The target was Protein SprT-like.

Target sequence: MDEQQLQQLTEQLSLTYFKKPFRHRAYFNSRLKTTGGRYLLNSHNIELNKKYLTEHGQKELEGIIKHELCHYHLHLEGKGYKHRDKDFRTLLKEVGAPRFCTPLEKEKKPQRKVRTYKCEACGQTFLRKRKMDTSRYVCGKCGGKIKEIIKKG

Starting binder sequence: NRRVREFKKLLDPEEIAEAGEDYLGIDFVMLLFSGEYSEDDTEFQLENTLDELKDRLEDARNGSREERRRLRRVIRFMRRLIRRYRRFRRQ

Predicted structure:
């Protein structure tokens, strides 16, 4: 799907589900990492993450487009256009758009960094998910001072 | 937008890194402060991110305790970030 096809799809969805024309631009933005799309208040344009099309298919992309069109139409009409506004939540349900995207593969099991601590005396290493207060704790094996090891500079 | 870029400089890099360990979407949040977006768009997108996280927490109520704790940490971070940004905008 190229940008012309995306524009046509967005215009088609706007007429089909909202009975109103989409008069601005829809385009892919490769800098969107985990978000599926966004509506821009100043330009009235819609940006989309192509990864949701490639990983989950056109039905998922259409759901994201309908979600952003809810913001678009409500904002231009001077109605409640934010996620928590009653107008937005009502319209979202009416058009069958999701509240949030199906996670991308890398999001299903978030990669949590593991912190590595090393005793300066005995060399014992410790793996922790959370930052350790090394000023208050010592090596449980030998009582030596513990320091965090940064895996990359 | 220069003012948006200036706000990013006020943020604690270690706090951002810790939030990134809990939520991959922090990369997108930090992108908002690149200066490419207006102050209104920046605030709007921050609010949308917080609301999505709240919805994910509600959907995770029958999920793992670790996932709920992780989501609560990120939600607290996002609330502080939005509050600081709103205060910054008023200056």
């Amino acid at each position: 799907m190229d940008e012309q096809q995306l524009q046509q799809l967005t215009e088609q969805l706007s007429l089909t589900y909202f009975k109103k024309p989409f008069r601005h631009r829809a385009y892919f933005n490769s800098r969107l990492k985990t978000t599926g799309g966004r509506y821009l208040l100043n330009s009235h344009n819609i940006e989309l993450n192509k990864k949701y099309l490639t990983e989950h298919g056109q039905k998922e992309l259409e759901g994201i487009i309908k979600h952003e069109l809810c913001h678009y139409h409500l904002h231009l009409e001077g109605k409640g256009y934010k996620h928590r506004d009653k107008d937005f939540r009502t319209l979202l349900k009416e058009v069958g758009a999701p509240r949030f995207c199906t996670p991308l593969e890398k999001e299903k099991k978030p990669q949590r960094k593991v912190r590595t601590y090393k005793c300066e005396a005995c060399g014992q290493t410790f793996l922790r998910k959370r930052k350790m207060d090394t000023s208050r704790y010592v090596c449980g094996k030998c009582g030596g001072k513990i320091k965090e090891i940064i895996k990359k500079g | 937008n220069r003012r948006v870029r200036e706000f990013k400089k006020l943020l604690d890099p270690e706090e951002i890194a810790e939030a990134g360990e809990d939520y991959l979407g922090i990369d997108f949040v930090m992108l908002l402060f690149s200066g490419e977006y207006s102050e209104d768009d920046t605030e709007f997108q921050l609010e949308n991110t917080l609301d999505e996280l709240k919805d994910r927490l509600e959907d995770a109520r029958n999920g793992s305790r670790e996932e709920r704790r992780r989501l609560r940490r990120v939600i607290r971070f996002m609330r502080r970030l939005i509050r600081r940004y709103r205060r910054f905008r008023r200056q």

All structures and outcomes described here were computed, and none was measured experimentally.

## Trial 1: D22E and R56L

Within the binder, the D22E and R56L changes left predicted affinity about the same and were not kept. In helix 2, D22 had no steady contact, whereas E22 formed a salt bridge with target K106. In helix 4, leucine lay against target F100 as arginine had. The pose shifted, and the new charge pair brought no net gain.

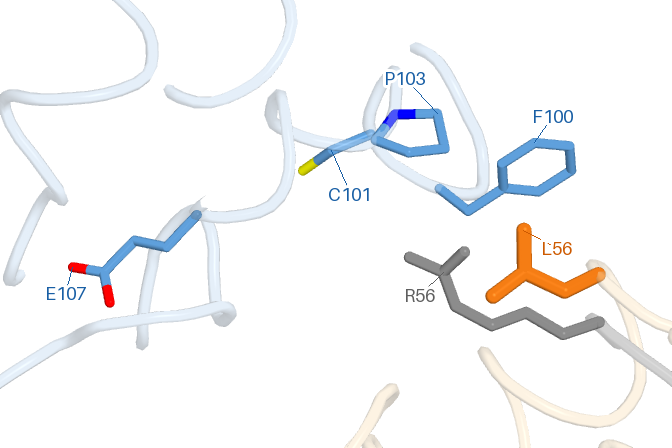
R56L near target F100, C101, P103 and E107, with the old side chain in gray, the new one in orange and target residues in blue. In every panel, a dashed line is a polar contact in that particular model; the text follows the consensus of the predictions, so the two can differ.

## Trial 2: D55P and R56P

Per the model, D55P with R56P probably did not alter affinity, and the pair was set aside. Binder position 55 lost its salt bridge to target R99 but still touched target F100, which position 56 no longer reached. Proline usually disrupts helices, but new hydrogen bonds from binder D51 and E52 to target H83 and T35, respectively, may have compensated.

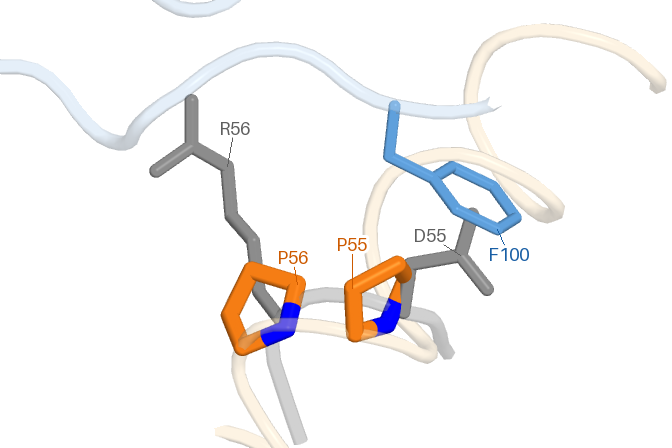
D55P and R56P beside target F100, with the old binder laid onto the new pose.

## Trial 3: F44I

The binder with F44I was predicted to fall far short of the best design so far. From helix 4, F44 had nestled among target Y39, L41, H71, Y81 and K82. The variant could not be placed reliably, suggesting that a smaller, branched side chain could not replace the ring in this largely aromatic site.

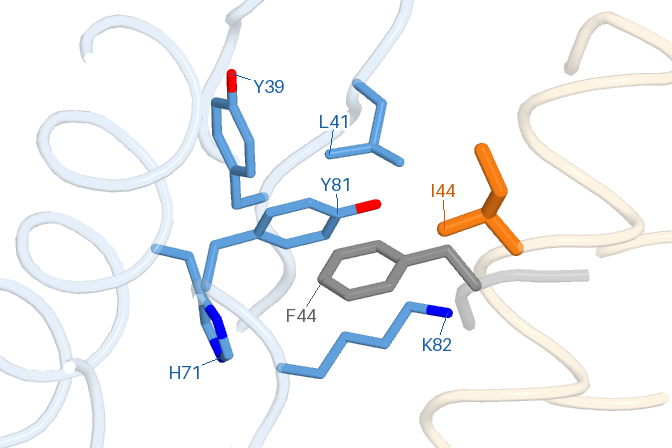
F44I among target Y39, L41, H71, Y81 and K82.

## Trial 4: L31W

With L31W, predicted binding went down. The leucine in helix 3 had rested against target R31, whereas tryptophan met target L32 and R38 in a shifted pose. The bulky ring may have fitted only by displacing the binder.

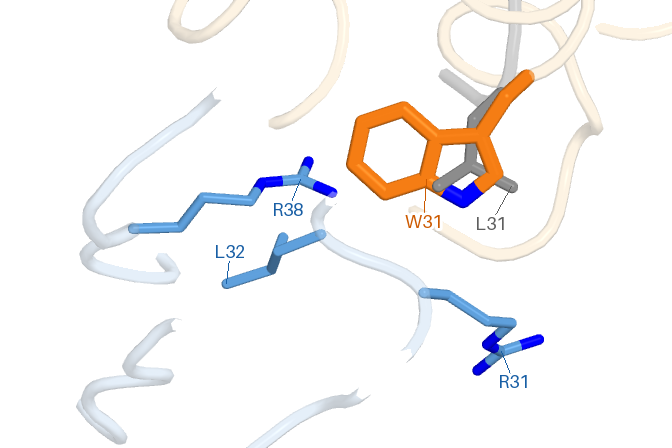
L31W near target R31, L32 and R38.

## Trial 5: D22Q and D41L

Together, the D22Q and D41L changes sharply decreased predicted affinity, leaving no dependable pose. Binder D22 had lacked a steady partner, but D41 in helix 4 had touched target L40 and L41 and hydrogen-bonded to the backbone of target L41 and N42. A leucine side chain cannot make such bonds, which made D41L the likelier cause, although it was not tested alone.

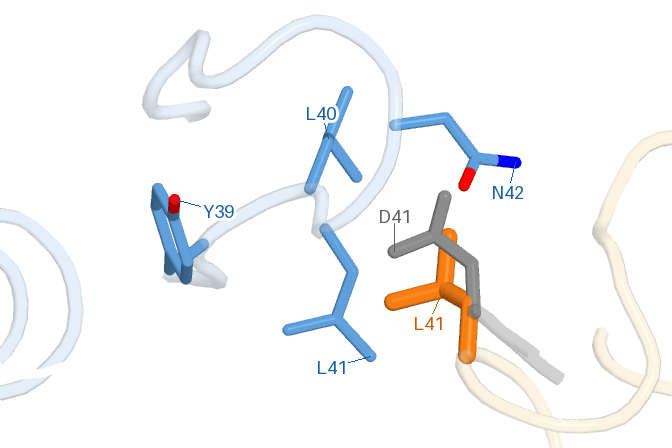
D41L beside target Y39, L40, L41 and N42.

## Trial 6: L24D

Per the model, L24D probably boosted affinity, and it was carried forward. This binder loop residue had leaned on target K106. Aspartate preserved that contact and added salt bridges to target K106 and K109, so a negative charge appeared to suit these lysines better than a hydrophobic group. Elsewhere, binder D27 gained contact with target K33, and binder Y37 a hydrogen bond to target N29.

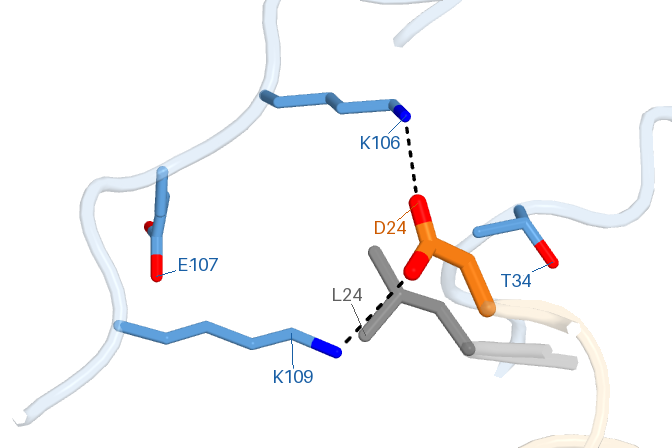
L24D near target T34, K106, E107 and K109.

## Trial 7: D59I

The binder with D59I roughly matched the best design so far in predicted binding and was not retained. This helix 4 position traded a salt bridge with target R99 for packing against target F100. As the pose moved, binder D24 lost its bridge to target K106 while hydrogen bonds formed elsewhere, so gains and losses plausibly cancelled.

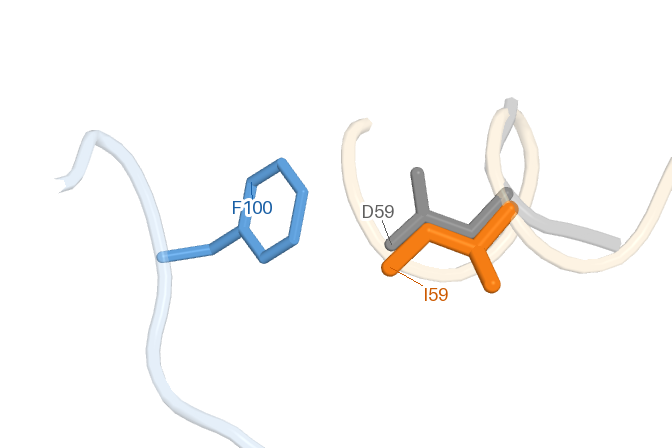
D59I beside target F100, with the old binder laid onto the new pose.

## Trial 8: D41F

With D41F, predicted binding dropped steeply, and the model found no convincing placement. Binder D41 had fitted against target L40 and L41 and hydrogen-bonded to the latter's backbone. Together with trial 5, this suggested that the site needed a polar partner for its backbone, despite the neighboring leucines.

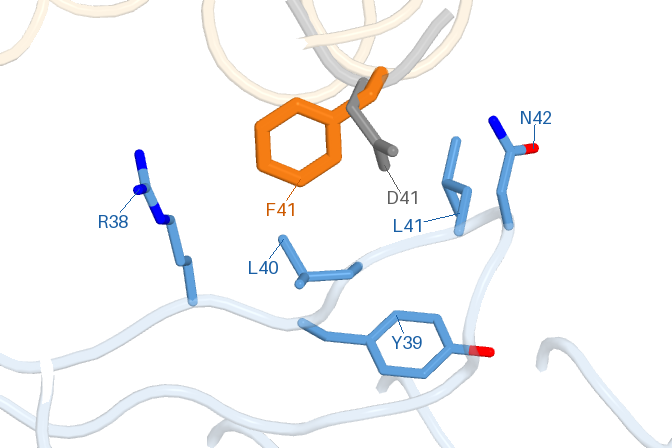
D41F near target R38, Y39, L40, L41 and N42.

## Trial 9: E14W

Within the binder, the E14W change decreased predicted affinity. E14 in helix 2 had formed a salt bridge with target R115. Tryptophan instead contacted target F126, M132, V138, C139, G140 and I146 and hydrogen-bonded to the V138 backbone. The pose shifted, and binder Y37 lost hydrogen bonds to target N29 and E47. Reaching the new patch apparently came at the expense of the established interface.

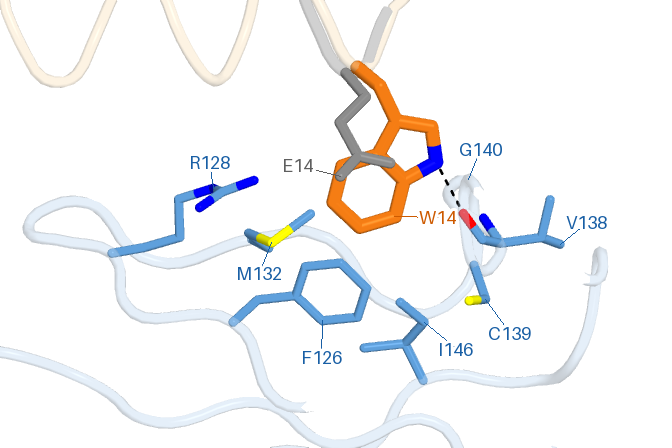
E14W among target F126, M132, V138, C139, G140 and I146, with the old binder laid onto the new pose.

## Trial 10: S34W and E36D

Per the model, S34W with E36D probably lowered affinity. In this binder loop, tryptophan packed against target R31, which serine had only grazed, and the shorter acid kept its salt bridge to that arginine. The pose moved, however, separating binder D27 from target K33 and binder F28 from target L32. New salt bridges to target R130 seemingly did not compensate, and neither edit could be blamed individually.

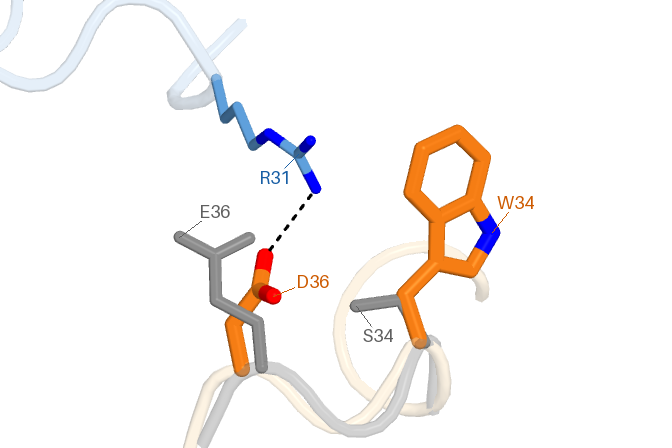
S34W and E36D beside target R31, with the old binder laid onto the new pose.

## Trial 11: E52S

The binder with E52S was predicted to underperform the best design so far. E52 in helix 4 had lain against target F100, which the short serine scarcely reached. The pose shifted and binder D51 lost contact with target R84, suggesting that the longer side chain helped seat this helix.

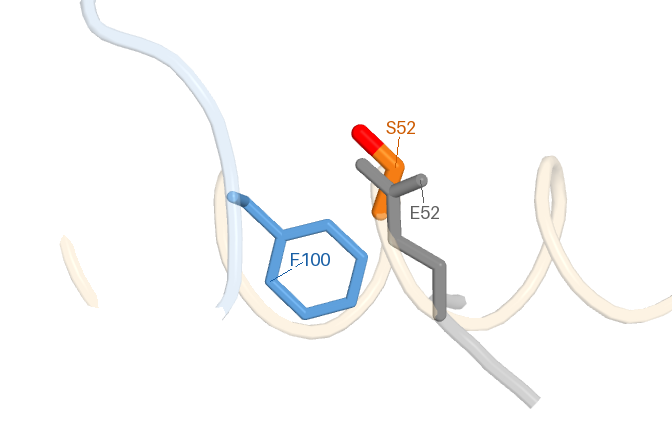
E52S beside target F100.

## Trial 12: R56L

With R56L alone, predicted binding went down. Both side chains touched target F100, so the direct contact did not explain the decline, though binder E52 lost its own contact with that ring. The neutral result in trial 1 had come with D22E and without L24D, so the effect may have depended on context.

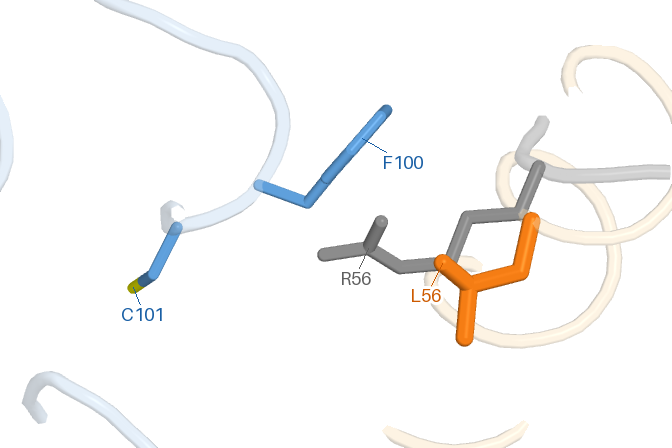
R56L near target F100 and C101.

## Trial 13: Q45E and R56L

The Q45E and R56L changes greatly decreased the binder's predicted affinity. In helix 4, position 45 still touched target R38 but lost its hydrogen bond to the backbone of target Y39, while binder L56 stayed against target F100. Glutamine's amide can donate a hydrogen bond and glutamate's carboxylate cannot, which could explain why the pair fared worse than R56L alone.

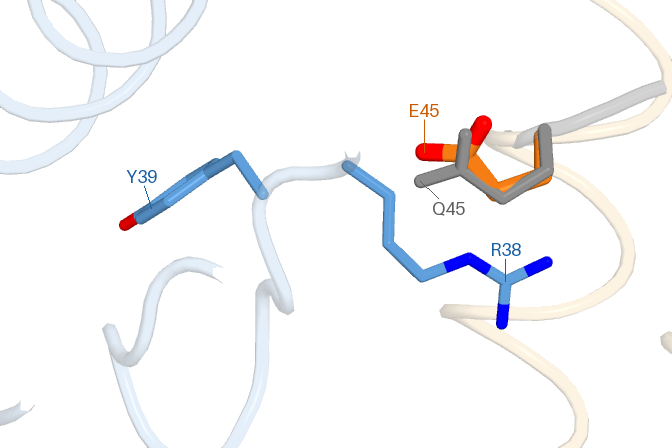
Q45E beside target R38 and Y39.

## Trial 14: D27E

Per the model, D27E probably left affinity unchanged, and it was not adopted. Either acid in helix 3 rested against target K33. Binder Y37 lost its contacts with target N29 and R38, perhaps balanced by a hydrogen bond from binder Q45 to target R38 and a salt bridge from binder E18 to target R130.

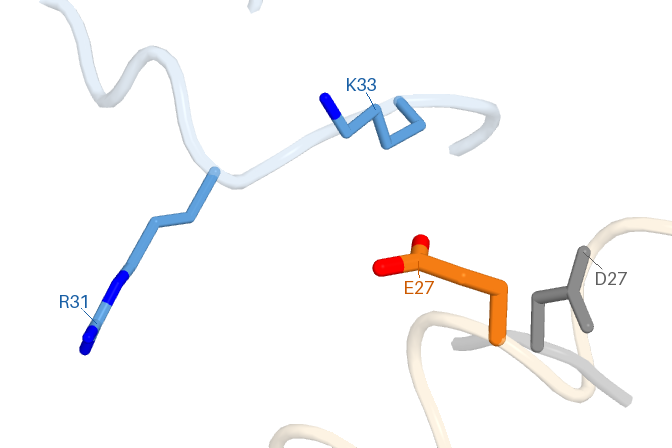
D27E near target R31 and K33.

## Trial 15: D41E and Q45E

The binder with D41E and Q45E trailed the best design so far in predicted binding. Binder E41 preserved the aspartate's contacts and added packing and a backbone hydrogen bond at target N42. Binder E45 again touched target R38 without bonding to the target Y39 backbone. That recurring loss was the more plausible cause, although neither edit was isolated.

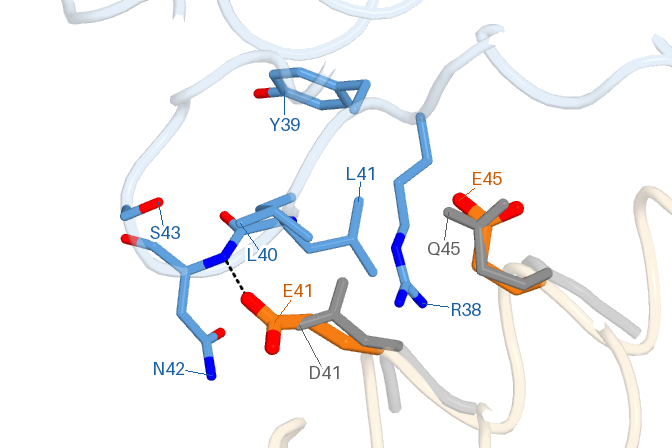
D41E and Q45E along target R38, Y39, L40, L41, N42 and S43.

## Trial 16: L31D and L32V

With L31D and L32V, predicted binding stayed put, and neither was kept. In helix 3, position 31 switched from target R31 to K33, while position 32 only brushed target R38 before and after. Taken with trial 4, this suggested that binder position 31 tolerated a small acid better than a large ring.

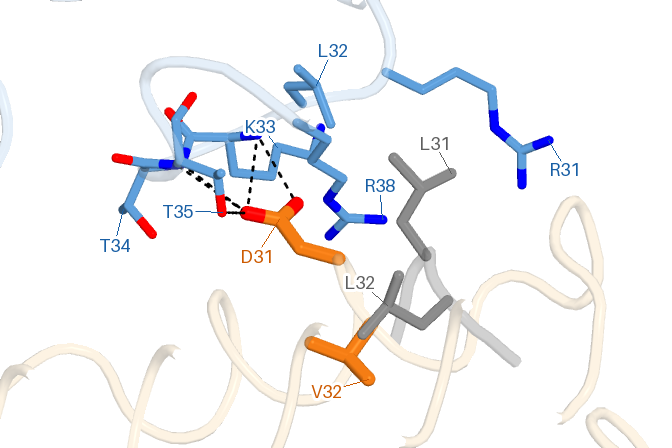
L31D and L32V near target R31, L32, K33, T34, T35 and R38.

## Trial 17: F44D and D59L

Within the binder, the F44D and D59L changes severely reduced predicted affinity. Position 44 lost target H71, Y81 and K82, retaining only target L41 in a shifted pose. Binder position 59 exchanged its salt bridge to target R99 for contact with target F100. A similar exchange had been neutral in trial 7, so losing the aromatic ring probably mattered more.

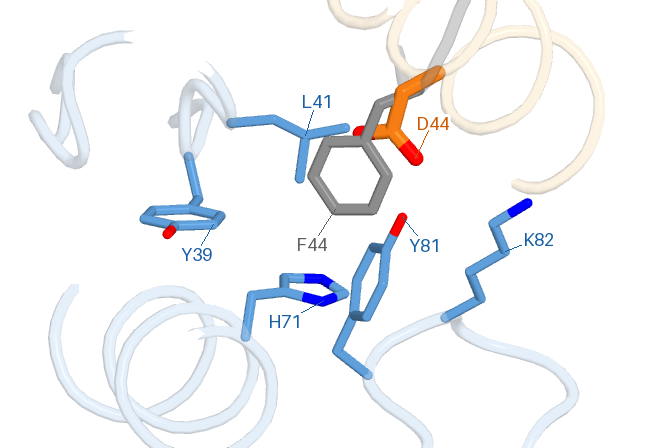
F44D among target Y39, L41, H71, Y81 and K82.

## Trial 18: F28E and E47Q

Per the model, F28E with E47Q probably raised affinity, and both were carried forward. F28 in helix 3 had packed against target L32, T35 and R38. Glutamate instead hydrogen-bonded to the backbone of target K33, T34 and T35 and to both threonine side chains. In helix 4, E47Q gave up a salt bridge to target K82 and left no steady contact. The fit of a carboxylate to the target loop's amides and hydroxyls offered a likely explanation, but the edits were only tested together.

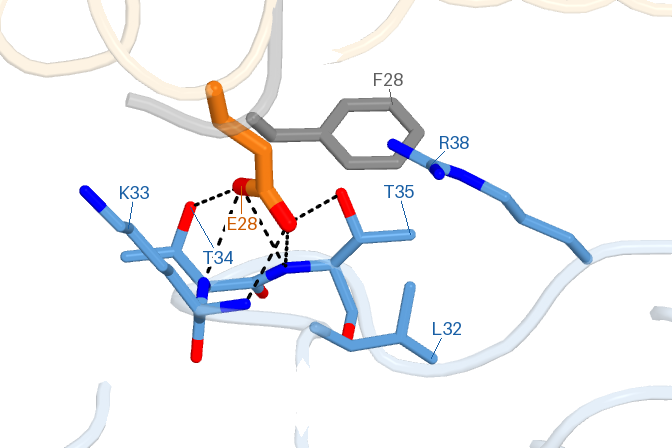
F28E near target L32, K33, T34, T35 and R38.

## Final design

The best design overall carried L24D, F28E and E47Q and was predicted to bind far better than the starting design.

Final binder sequence: NRRVREFKKLLDPEEIAEAGEDYDGIDEVMLLFSGEYSEDDTEFQLQNTLDELKDRLEDARNGSREERRRLRRVIRFMRRLIRRYRRFRRQ

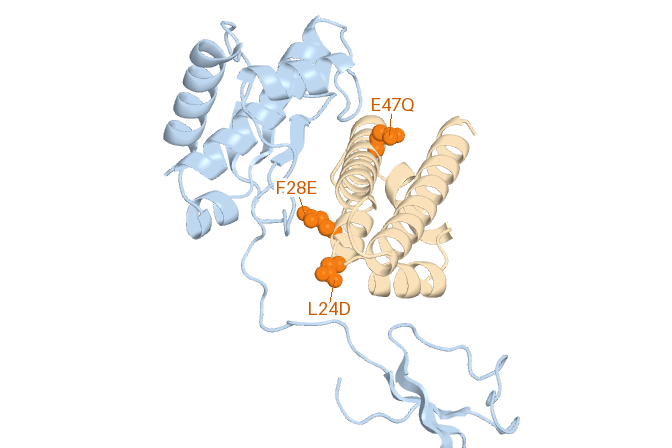
The final complex, with the target in pale blue, the binder in pale orange and side chains that differ from the start as orange spheres.

## What the predictions favored

The predictions favored an interface built on binder helix 4. They preferred an aromatic ring at position 44 against target Y39, L41, H71 and Y81, aspartate at 41 for the target L41 backbone, and glutamine at 45 for the target Y39 backbone. Long side chains at binder E52 and R56 appeared useful against target F100, although the evidence at 56 was mixed.

Around this core, the basic, polar target surface generally suited acidic partners. The best design placed binder E28 against the target loop from K33 to T35. Aspartate was also favored over leucine at binder position 24, although its lysine salt bridges did not persist in the final complex.

The predictions argued against hydrophobic residues at binder position 41, loss of the ring at 44, glutamate at 45 and shortening to serine at 52. Variants with tryptophan at 14, 31 or 34 (the last paired with E36D) all shifted the pose and had weaker predicted binding despite their new packing.